Scientist: The target is a DUF4258 domain-containing protein from a Candidatus Woesearchaeota archaeon, possibly just one domain of it. The site spans several strands and loops, and the binder is an antibody Fv.

Target: MGDIYFEGKQIVIKVHAIKRARQRNIAFPDHVFTVLKTGKVYRFGKQGIKFISRSKRGSIICVGEDLGQVIIIKTIERGN

Starting design: VH: EVQLQQSGPELVKPGASVKVSCKASGYTFTEGPMYWVKQNHGESLEWIAYIGVVDGRAFYNQKFQGKATVTLDKSSSTAFMHLNSLTSEDSAVYYCARSHRNFLFWGQGTLVTVSA VL: QAVVTQESALTTSPGETVTLTCRSSTGADEYFLLVNWVQEKPDHLFSGLIGVGYKRRPGVPARFSGSLTGDKAVLTITGAQTEDEAIYFCALIYKREMVFGGGTKLTVL

Predicted complex (target, then binder):
């Protein structure tokens, strides 16, 4: 699977976040990459960033930090 | 390939201000942040500031708070760094460095000399 | 505040393999994915060589490679050439802040 970029920054997904996505029946890599490529983006705090995709079944949320050159995804969650 | 062209050398007196420019050629500012770096006479490097090209948000090394101000002009694809209240300790070569994807791309440097 | 440590100077000969190291005082594994290697040639000419994830920048000779060994980021020059004589900096970029090592002066004799 190729690298993903947002605003010229590489997105790096922590292994723990991948394990959590699989436990929550979120398809990795395909669905997670779709959320990162096409989801709505919300910034919060100093470094916080979220990517959110919503559907009838609820939402999928990728939460991370903008480290400057890299965005680290720390958590992948299913919401309402 | 991205090329960064910085403004020419500055020779100024103590107390003056300078504005260093960094123009991207062959590329319009659309993504990737810009960093500003000072090279001291002992060849050590210090980070001064970060500015996001997309959102214009600037973040500073605490050592340079109040000394440096960074800005963008998206229409000319040019980044700027303003240094105020110059002293001899500010004499250095100053660089812009663009981050794009995994890599850094550096300007040629701007020599600032502060001399009485 | 992270401190980044590099060898101050190394000497090699044309054709030899040389390794330069970069160690962060924090020692965090994720920090080493965030290291950039930068070459400074005479007249203050800076070039990025190795970027995030140990990727070699397109156009940089294949003899340059980045890796992790233990608690150190490593730049390897396989088959050093005389034009590789330069100062090499590692730069750690974390939370939008950039911390440089002191630079390694490489002499090729």
């Amino acid at each position: 699977m190729g690298d993903i970029y947002f605003e010229g920054k590489q997105i790096v997904i922590k292994v723990h976040a991948i394990k959590r996505a699989r436990q929550r029946n979120i398809a990795f890599p395909d669905h997670v990459f779709t959320v990162l490529k096409t989801g709505k983006v919300y910034r919060f705090g100093k470094q916080g960033i979220k990517f959110i995709s919503r559907s009838k079944r609820g939402s999928i949320i990728c939460v991370g930090e903008d480290l400057g050159q890299v965005i680290i995804i720390k958590t992948i969650e299913r919401g309402n | 390939e991205v090329q960064l062209q910085q403004s020419g050398p500055e020779l100024v007196k103590p107390g003056a201000s300078v504005k260093v420019s960094c123009k991207a050629s062959g590329y319009t500012f659309t993504e990737g942040p810009m960093y500003w770096v000072k090279q001291n006479h002992g060849e050590s490097l210090e980070w001064i500031a970060y500015i996001g090209v997309v959102d214009g948000r600037a973040f500073y090394n605490q050592k340079f708070q109040g000394k440096a101000t960074v800005t963008l002009d998206k229409s000319s694809s040019t980044a700027f760094m303003h240094l105020n209240s110059l002293t001899s300790e500010d004499s250095a070569v100053y660089y812009c460095a663009r981050s794009h994807r995994n890599f850094l791309f550096w300007g040629q440097g701007t020599l600032v000399t502060v001399s009485a | 505040q992270a401190v980044v440590t590099q060898e101050s100077a190394l000497t090699t000969s044309p054709g030899e393999t040389v390794t330069l190291t970069c160690r962060s005082s924090t020692g965090a594994d994720e920090y080493f994915l965030l290291v950039n290697w930068v070459q400074e040639k005479p007249d203050h000419l800076f070039s990025g060589l190795i970027g995030v994830g140990y990727k070699r920048r397109p156009g940089v000779p294949a003899r340059f490679s980045g890796s992790l060994t233990g608690d150190k980021a490593v730049l390897t020059i396989t088959g050093a050439q005389t034009e590789d004589e330069a100062i090499y900096f590692c730069a750690l970029i974390y939370k939008r802040e950039m911390v440089f090592g002191g630079g390694t002066k490489l002499t090729v004799l």

With each chain numbered sequentially, where does the Fv sit?

Colleague: VH meets target Tyr5, Glu7, Gly8, Lys9 and Gln10. VL reaches Asp3, Lys14 and the stretch from Asp66 to Val70, where both chains contact Gln69. All structures and binding outcomes here are predicted from models, not measured.

Scientist: The first trial combines VH Y35L and R101G. Tyr35 grazes target Gly68 and Gln69, while Arg101 packs on Tyr5 and forms a backbone hydrogen bond with Gly8. What happens?

Colleague: The modelled interaction gets much weaker. Leu35 packs on Gln69, but Gly101 hardly touches the target, the pose shifts, and VH 31 and 32 lose their hold on Glu7 and Gly8. Either mutation could contribute.

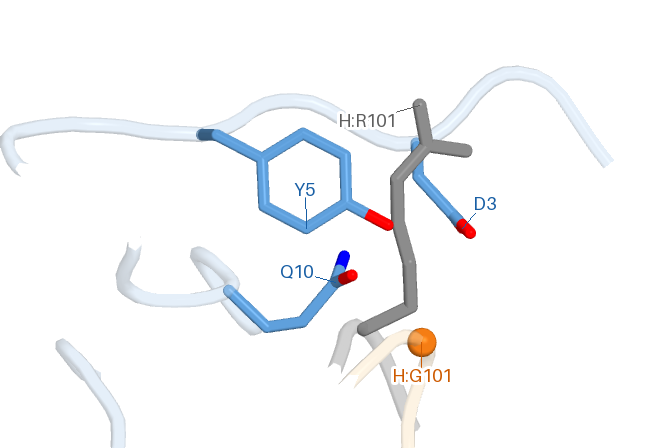
VH R101G near target Asp3, Tyr5 and Gln10, with the old binder overlaid on the new pose, the old side chain gray, the new orange and target residues blue. The close-ups each come from a single predicted structure, whose polar contacts are dashed; the text counts only contacts that most of the models share.

Scientist: What about VH S99Y with VL L34M? Ser99 brushes target Gln69, and Leu34 rests against Val70.

Colleague: It underperforms badly in silico. No reliable pose emerges, so there are no contacts to interpret. Tyrosine may be too bulky there, though methionine could also contribute.

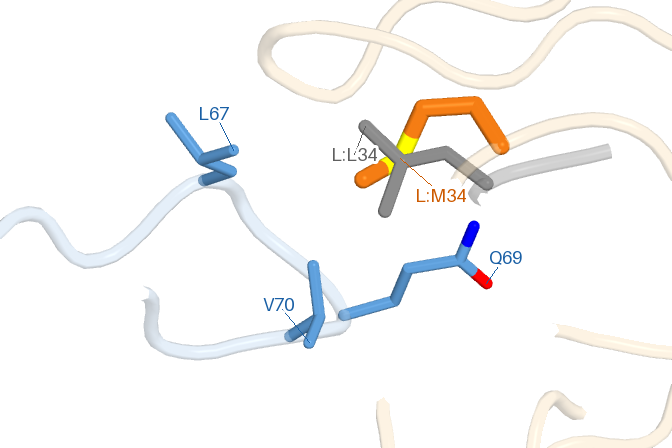
VL L34M with target Leu67, Gln69 and Val70.

Scientist: And VH S99A alone, replacing that same serine beside Gln69?

Colleague: The modelled interaction gets stronger, making this the running best. Ala99 packs on Gln69. VH Arg101 adds packing on Gly8 and a backbone hydrogen bond to Gln69, and VL Ile93 packs on Gly68. Dropping the hydroxyl probably allows a closer fit.

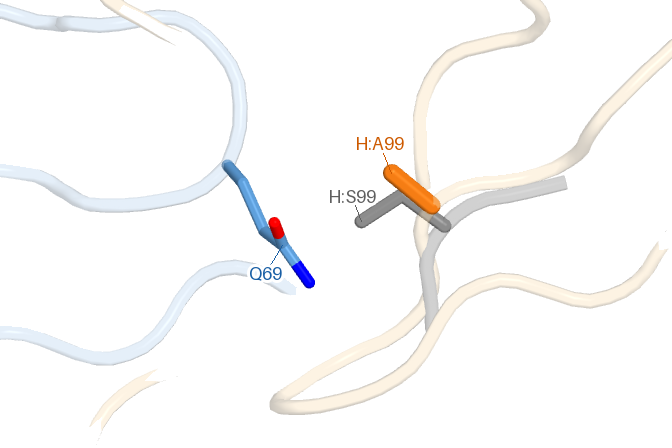
VH S99A with target Gln69.

Scientist: Keeping Ala99, take VH G32D and V54I. Gly32 makes a backbone hydrogen bond with target Glu7, and Val54 packs on that glutamate.

Colleague: That falls far below the running best in silico. Ile54 still packs on Glu7, but Asp32 loses the backbone bond, and the recent gains at VH Arg101 and VL Ile93 vanish. An acid may be unwelcome so near Glu7, although the mutations aren't separated.

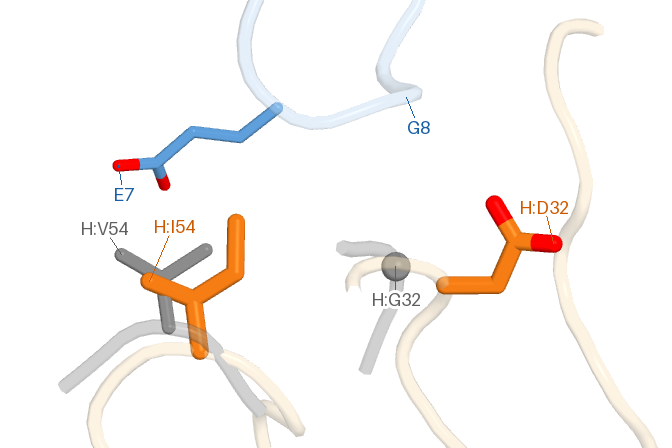
VH G32D and V54I with target Glu7 and Gly8.

Scientist: VH Asn102 hydrogen-bonds to target Tyr5 and Gln10, and through its backbone to Gln69. How does N102P fare?

Colleague: It underperforms in silico. Proline retains only the backbone bond, so losing the two side-chain bonds is the likely cost in this setting.

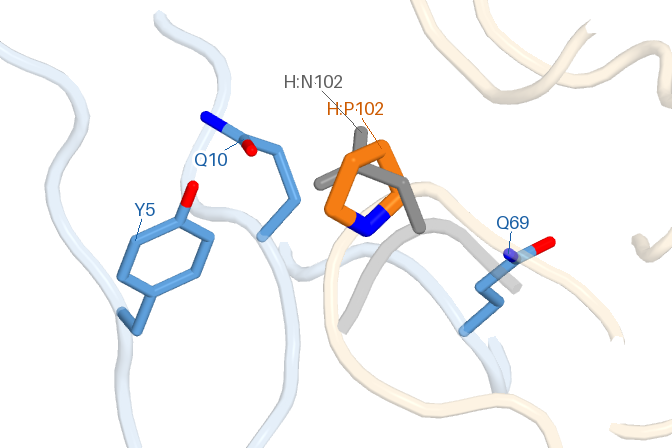
VH N102P with target Tyr5, Gln10 and Gln69.

Scientist: Next is VH F59Y with VL D29S. Phe59 skims target Lys46, and Asp29 has no consistent contact.

Colleague: The modelled interaction weakens. Neither new residue holds the target, while VH Pro33 loses its packing on Lys9 and VL Arg96 its packing on Asp66. The effect may be indirect.

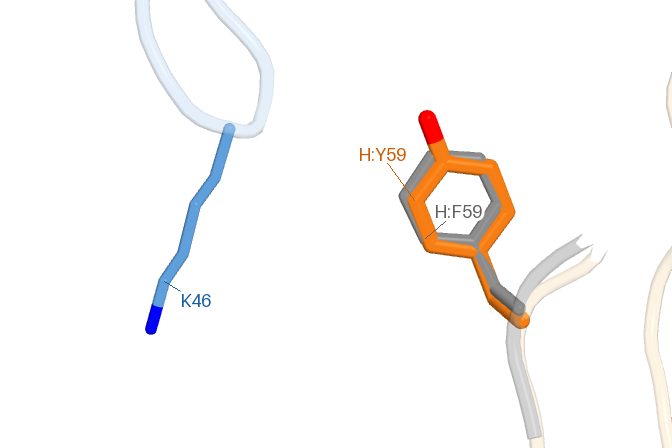
VH F59Y with target Lys46.

Scientist: Suppose VH V54I comes with F103E? Val54 lies against target Glu7, and Phe103 only just reaches Gln69.

Colleague: The pair underperforms by a wide margin in silico. Ile54 keeps its contact, and Glu103 gains a backbone hydrogen bond to Gln69 as VH Asn102 loses its own. Replacing an aromatic ring with a charge may unsettle CDR-H3, but Ile54 also features in another large drop.

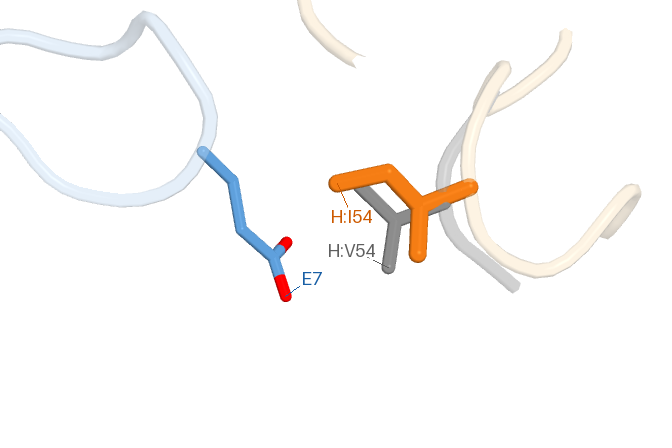
VH V54I with target Glu7.

Scientist: What does VH R101G do by itself? Arg101 now packs on target Tyr5 and Gly8, with backbone bonds to Gly8 and Gln69.

Colleague: The modelled interaction becomes far weaker, with no dependable pose. This isolates the arginine's importance. Its long side chain probably anchors the loop against Tyr5, whereas glycine offers no such packing and adds flexibility.

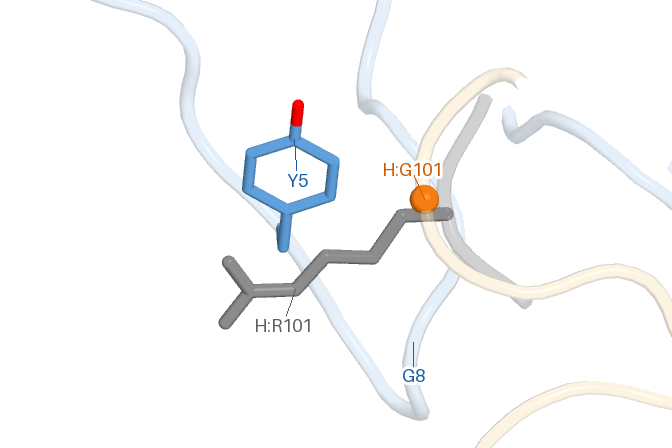
VH R101G with target Tyr5 and Gly8.

Scientist: Consider VH Y35F and N102T. Tyr35 lightly touches target Gly68 and Gln69, and Asn102 bonds to Tyr5, Gln10 and Gln69.

Colleague: Together they underperform in silico. Thr102 keeps the bonds to Gln10 and Gln69 but not Tyr5, and Phe35 has no stable contact. VL Arg96 also loses packing on Asp66 and Gly68. Either lost polar group might matter.

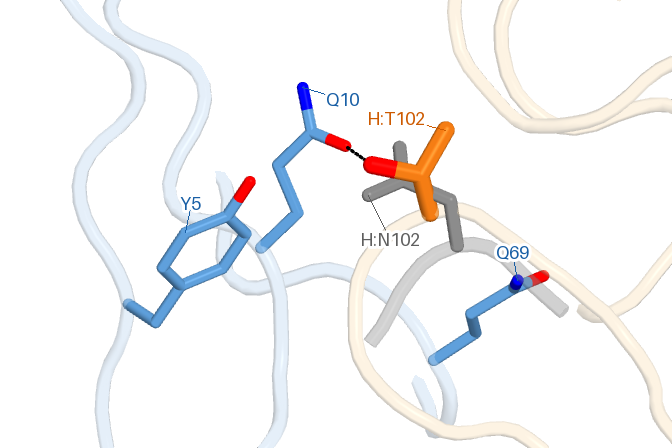
VH N102T with target Tyr5, Gln10 and Gln69.

Scientist: Now VH Y50D with N102P. Tyr50 hydrogen-bonds to target Lys9 and packs on Gly68, and Asn102 has those same bonds.

Colleague: This outperforms the running best in silico, and both mutations carry forward. Asp50 scarcely touches Gly68. Pro102 packs on Gln10 and keeps the backbone bond to Gln69, while VH Tyr35 now packs on Gln69 and bonds to its backbone. Since N102P alone underperforms, Y50D makes the difference in this pairing, perhaps by freeing room for Tyr35 to engage. Its effect alone is unknown.

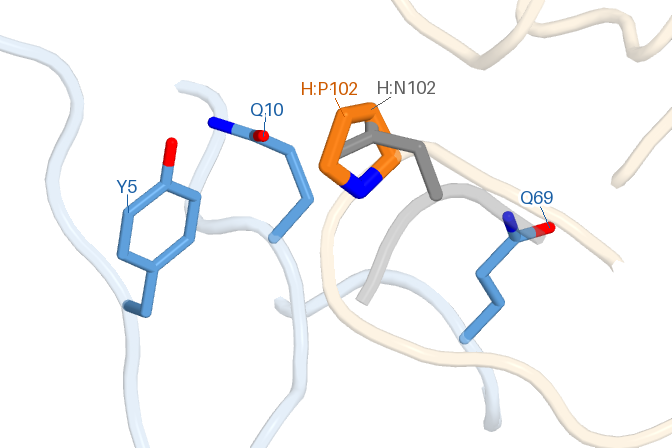
VH N102P with target Tyr5, Gln10 and Gln69.

Scientist: From there, what about VH A99P and VL Y31E? Ala99 packs on target Gln69, and Tyr31 on Val15.

Colleague: The modelled interaction gets weaker. Both contacts persist, but VH Arg101 stops packing on Gly8. Proline might distort CDR-H3, or glutamate might suit the nonpolar valine poorly.

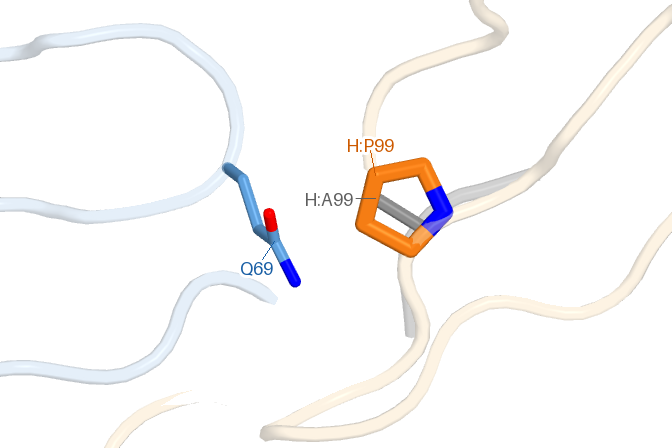
VH A99P with target Gln69.

Scientist: Take VL L34N and I93D. Leu34 sits against target Val12, and Ile93 against Leu67 and Gln69.

Colleague: They underperform heavily in silico. Asn34 contacts Val70, and Asp93 adds a bond to Gln69's backbone. However, VH Tyr35 and Pro102 lose their bonds to Gln69, and VH Arg101 its bond to Gly8. Polar groups probably fit this largely nonpolar patch poorly.

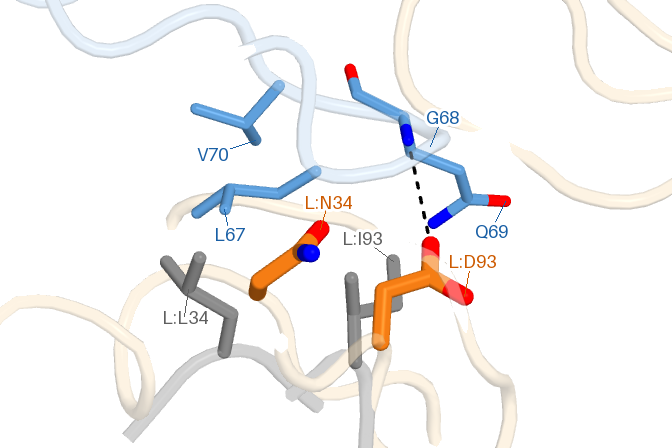
VL I93D and L34N with target Leu67, Gly68, Gln69 and Val70, the old binder overlaid on the new pose.

Scientist: VH His100 makes only glancing contact with target Gly8. What does H100Y do?

Colleague: The modelled interaction is essentially unchanged, so histidine stays. Tyr100 packs on Gly8, but that apparently adds little.

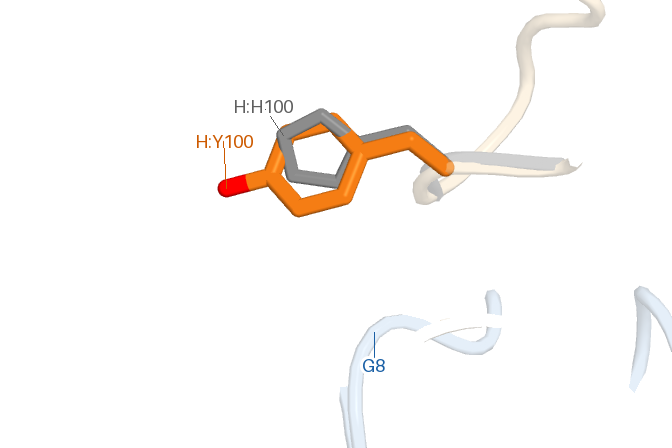
VH H100Y with target Gly8.

Scientist: And VH R57K with P102D? Arg57 bonds to target Lys46's backbone, near the similarly charged Arg43. Pro102 packs on Gln10 and bonds to Gln69.

Colleague: The modelled interaction weakens sharply. Lys57 keeps the Lys46 bond. Asp102 restores hydrogen bonds to Tyr5 and Gln10, but puts negative charge near target Asp3. Repulsion may outweigh those bonds, though R57K could contribute.

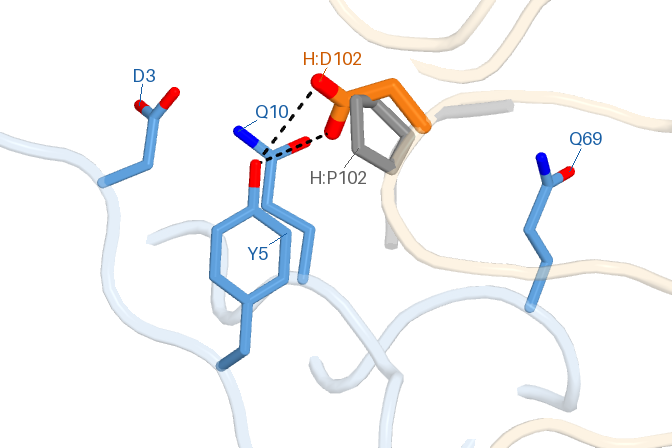
VH P102D with target Asp3, Tyr5, Gln10 and Gln69.

Scientist: How about VH P33T and VL G53K? Pro33 grazes target Lys9, Gly68 and Gln69, and Gly53 has no lasting contact.

Colleague: The pair outperforms in silico and becomes the running best. Thr33 hydrogen-bonds to Lys9 and Gly68's backbone, and packs on Gly68. Lys53 forms a salt bridge with Asp3 and lies along Gln10 and Val12. Both plausibly help by reaching underused partners, but their shares are unknown.

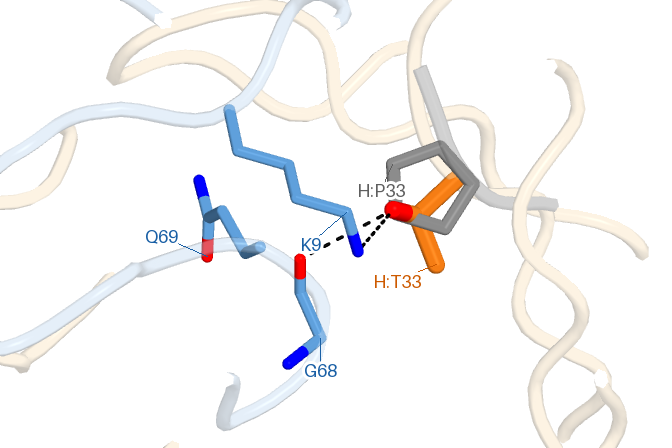
VH P33T with target Lys9, Gly68 and Gln69.

Scientist: VL Glu30 packs on target Lys14 and forms a salt bridge with it. What happens with E30V?

Colleague: It performs about equally in silico, so glutamate remains. Val30 packs on Lys14 and Ile72, which may offset the lost salt bridge.

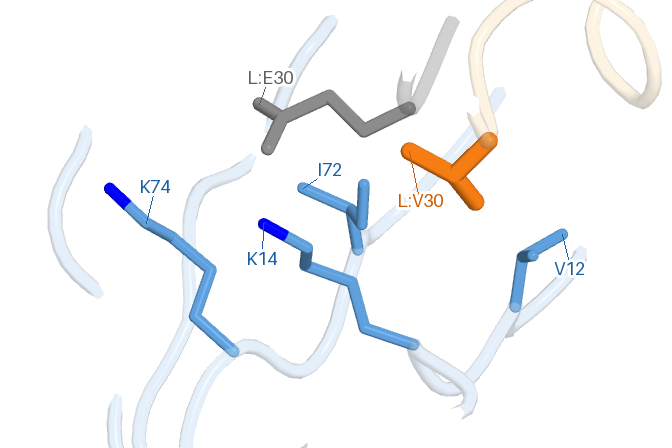
VL E30V with target Val12, Lys14, Ile72 and Lys74.

Scientist: Which design is best overall?

Colleague: The one carrying VH P33T, Y50D, S99A and N102P with VL G53K. Its modelled interaction is far stronger than the starting design's, and its interface is confidently predicted.

Final design: VH: EVQLQQSGPELVKPGASVKVSCKASGYTFTEGTMYWVKQNHGESLEWIADIGVVDGRAFYNQKFQGKATVTLDKSSSTAFMHLNSLTSEDSAVYYCARAHRPFLFWGQGTLVTVSA VL: QAVVTQESALTTSPGETVTLTCRSSTGADEYFLLVNWVQEKPDHLFSGLIGVKYKRRPGVPARFSGSLTGDKAVLTITGAQTEDEAIYFCALIYKREMVFGGGTKLTVL

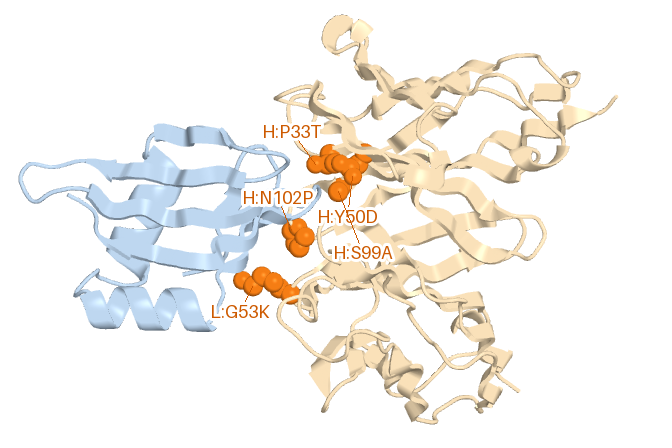
The whole final complex, with the target pale blue, the binder pale orange and side chains that differ from the start as orange spheres.

Scientist: So what does this target want from a binder?

Colleague: The predictions favor a close fit around target Gln69, with a small alanine at VH 99 and hydrogen bonds from VH Tyr35, the VH 102 backbone and VL Asn36. They favor VH Arg101 against Tyr5 and Gly8, and VH Gly32 bonding to Glu7's backbone. Proline at VH 102 is favored with Asp50, but not with Tyr50.

The best model also has a small hydroxyl side chain at VH 33 for Lys9 and Gly68, lysines at VL 53 and 55 for Asp3, and nonpolar VL 34 and 93 over Val12, Val70 and Leu67. VH 100 and VL 30 tolerate the substitutions tried.

The clearest thing to avoid is glycine at VH 101. More tentatively, because the evidence comes from paired mutations, the predictions disfavor bulk or proline at VH 99, acids at VH 32, 102 and 103, and polar residues on that nonpolar patch.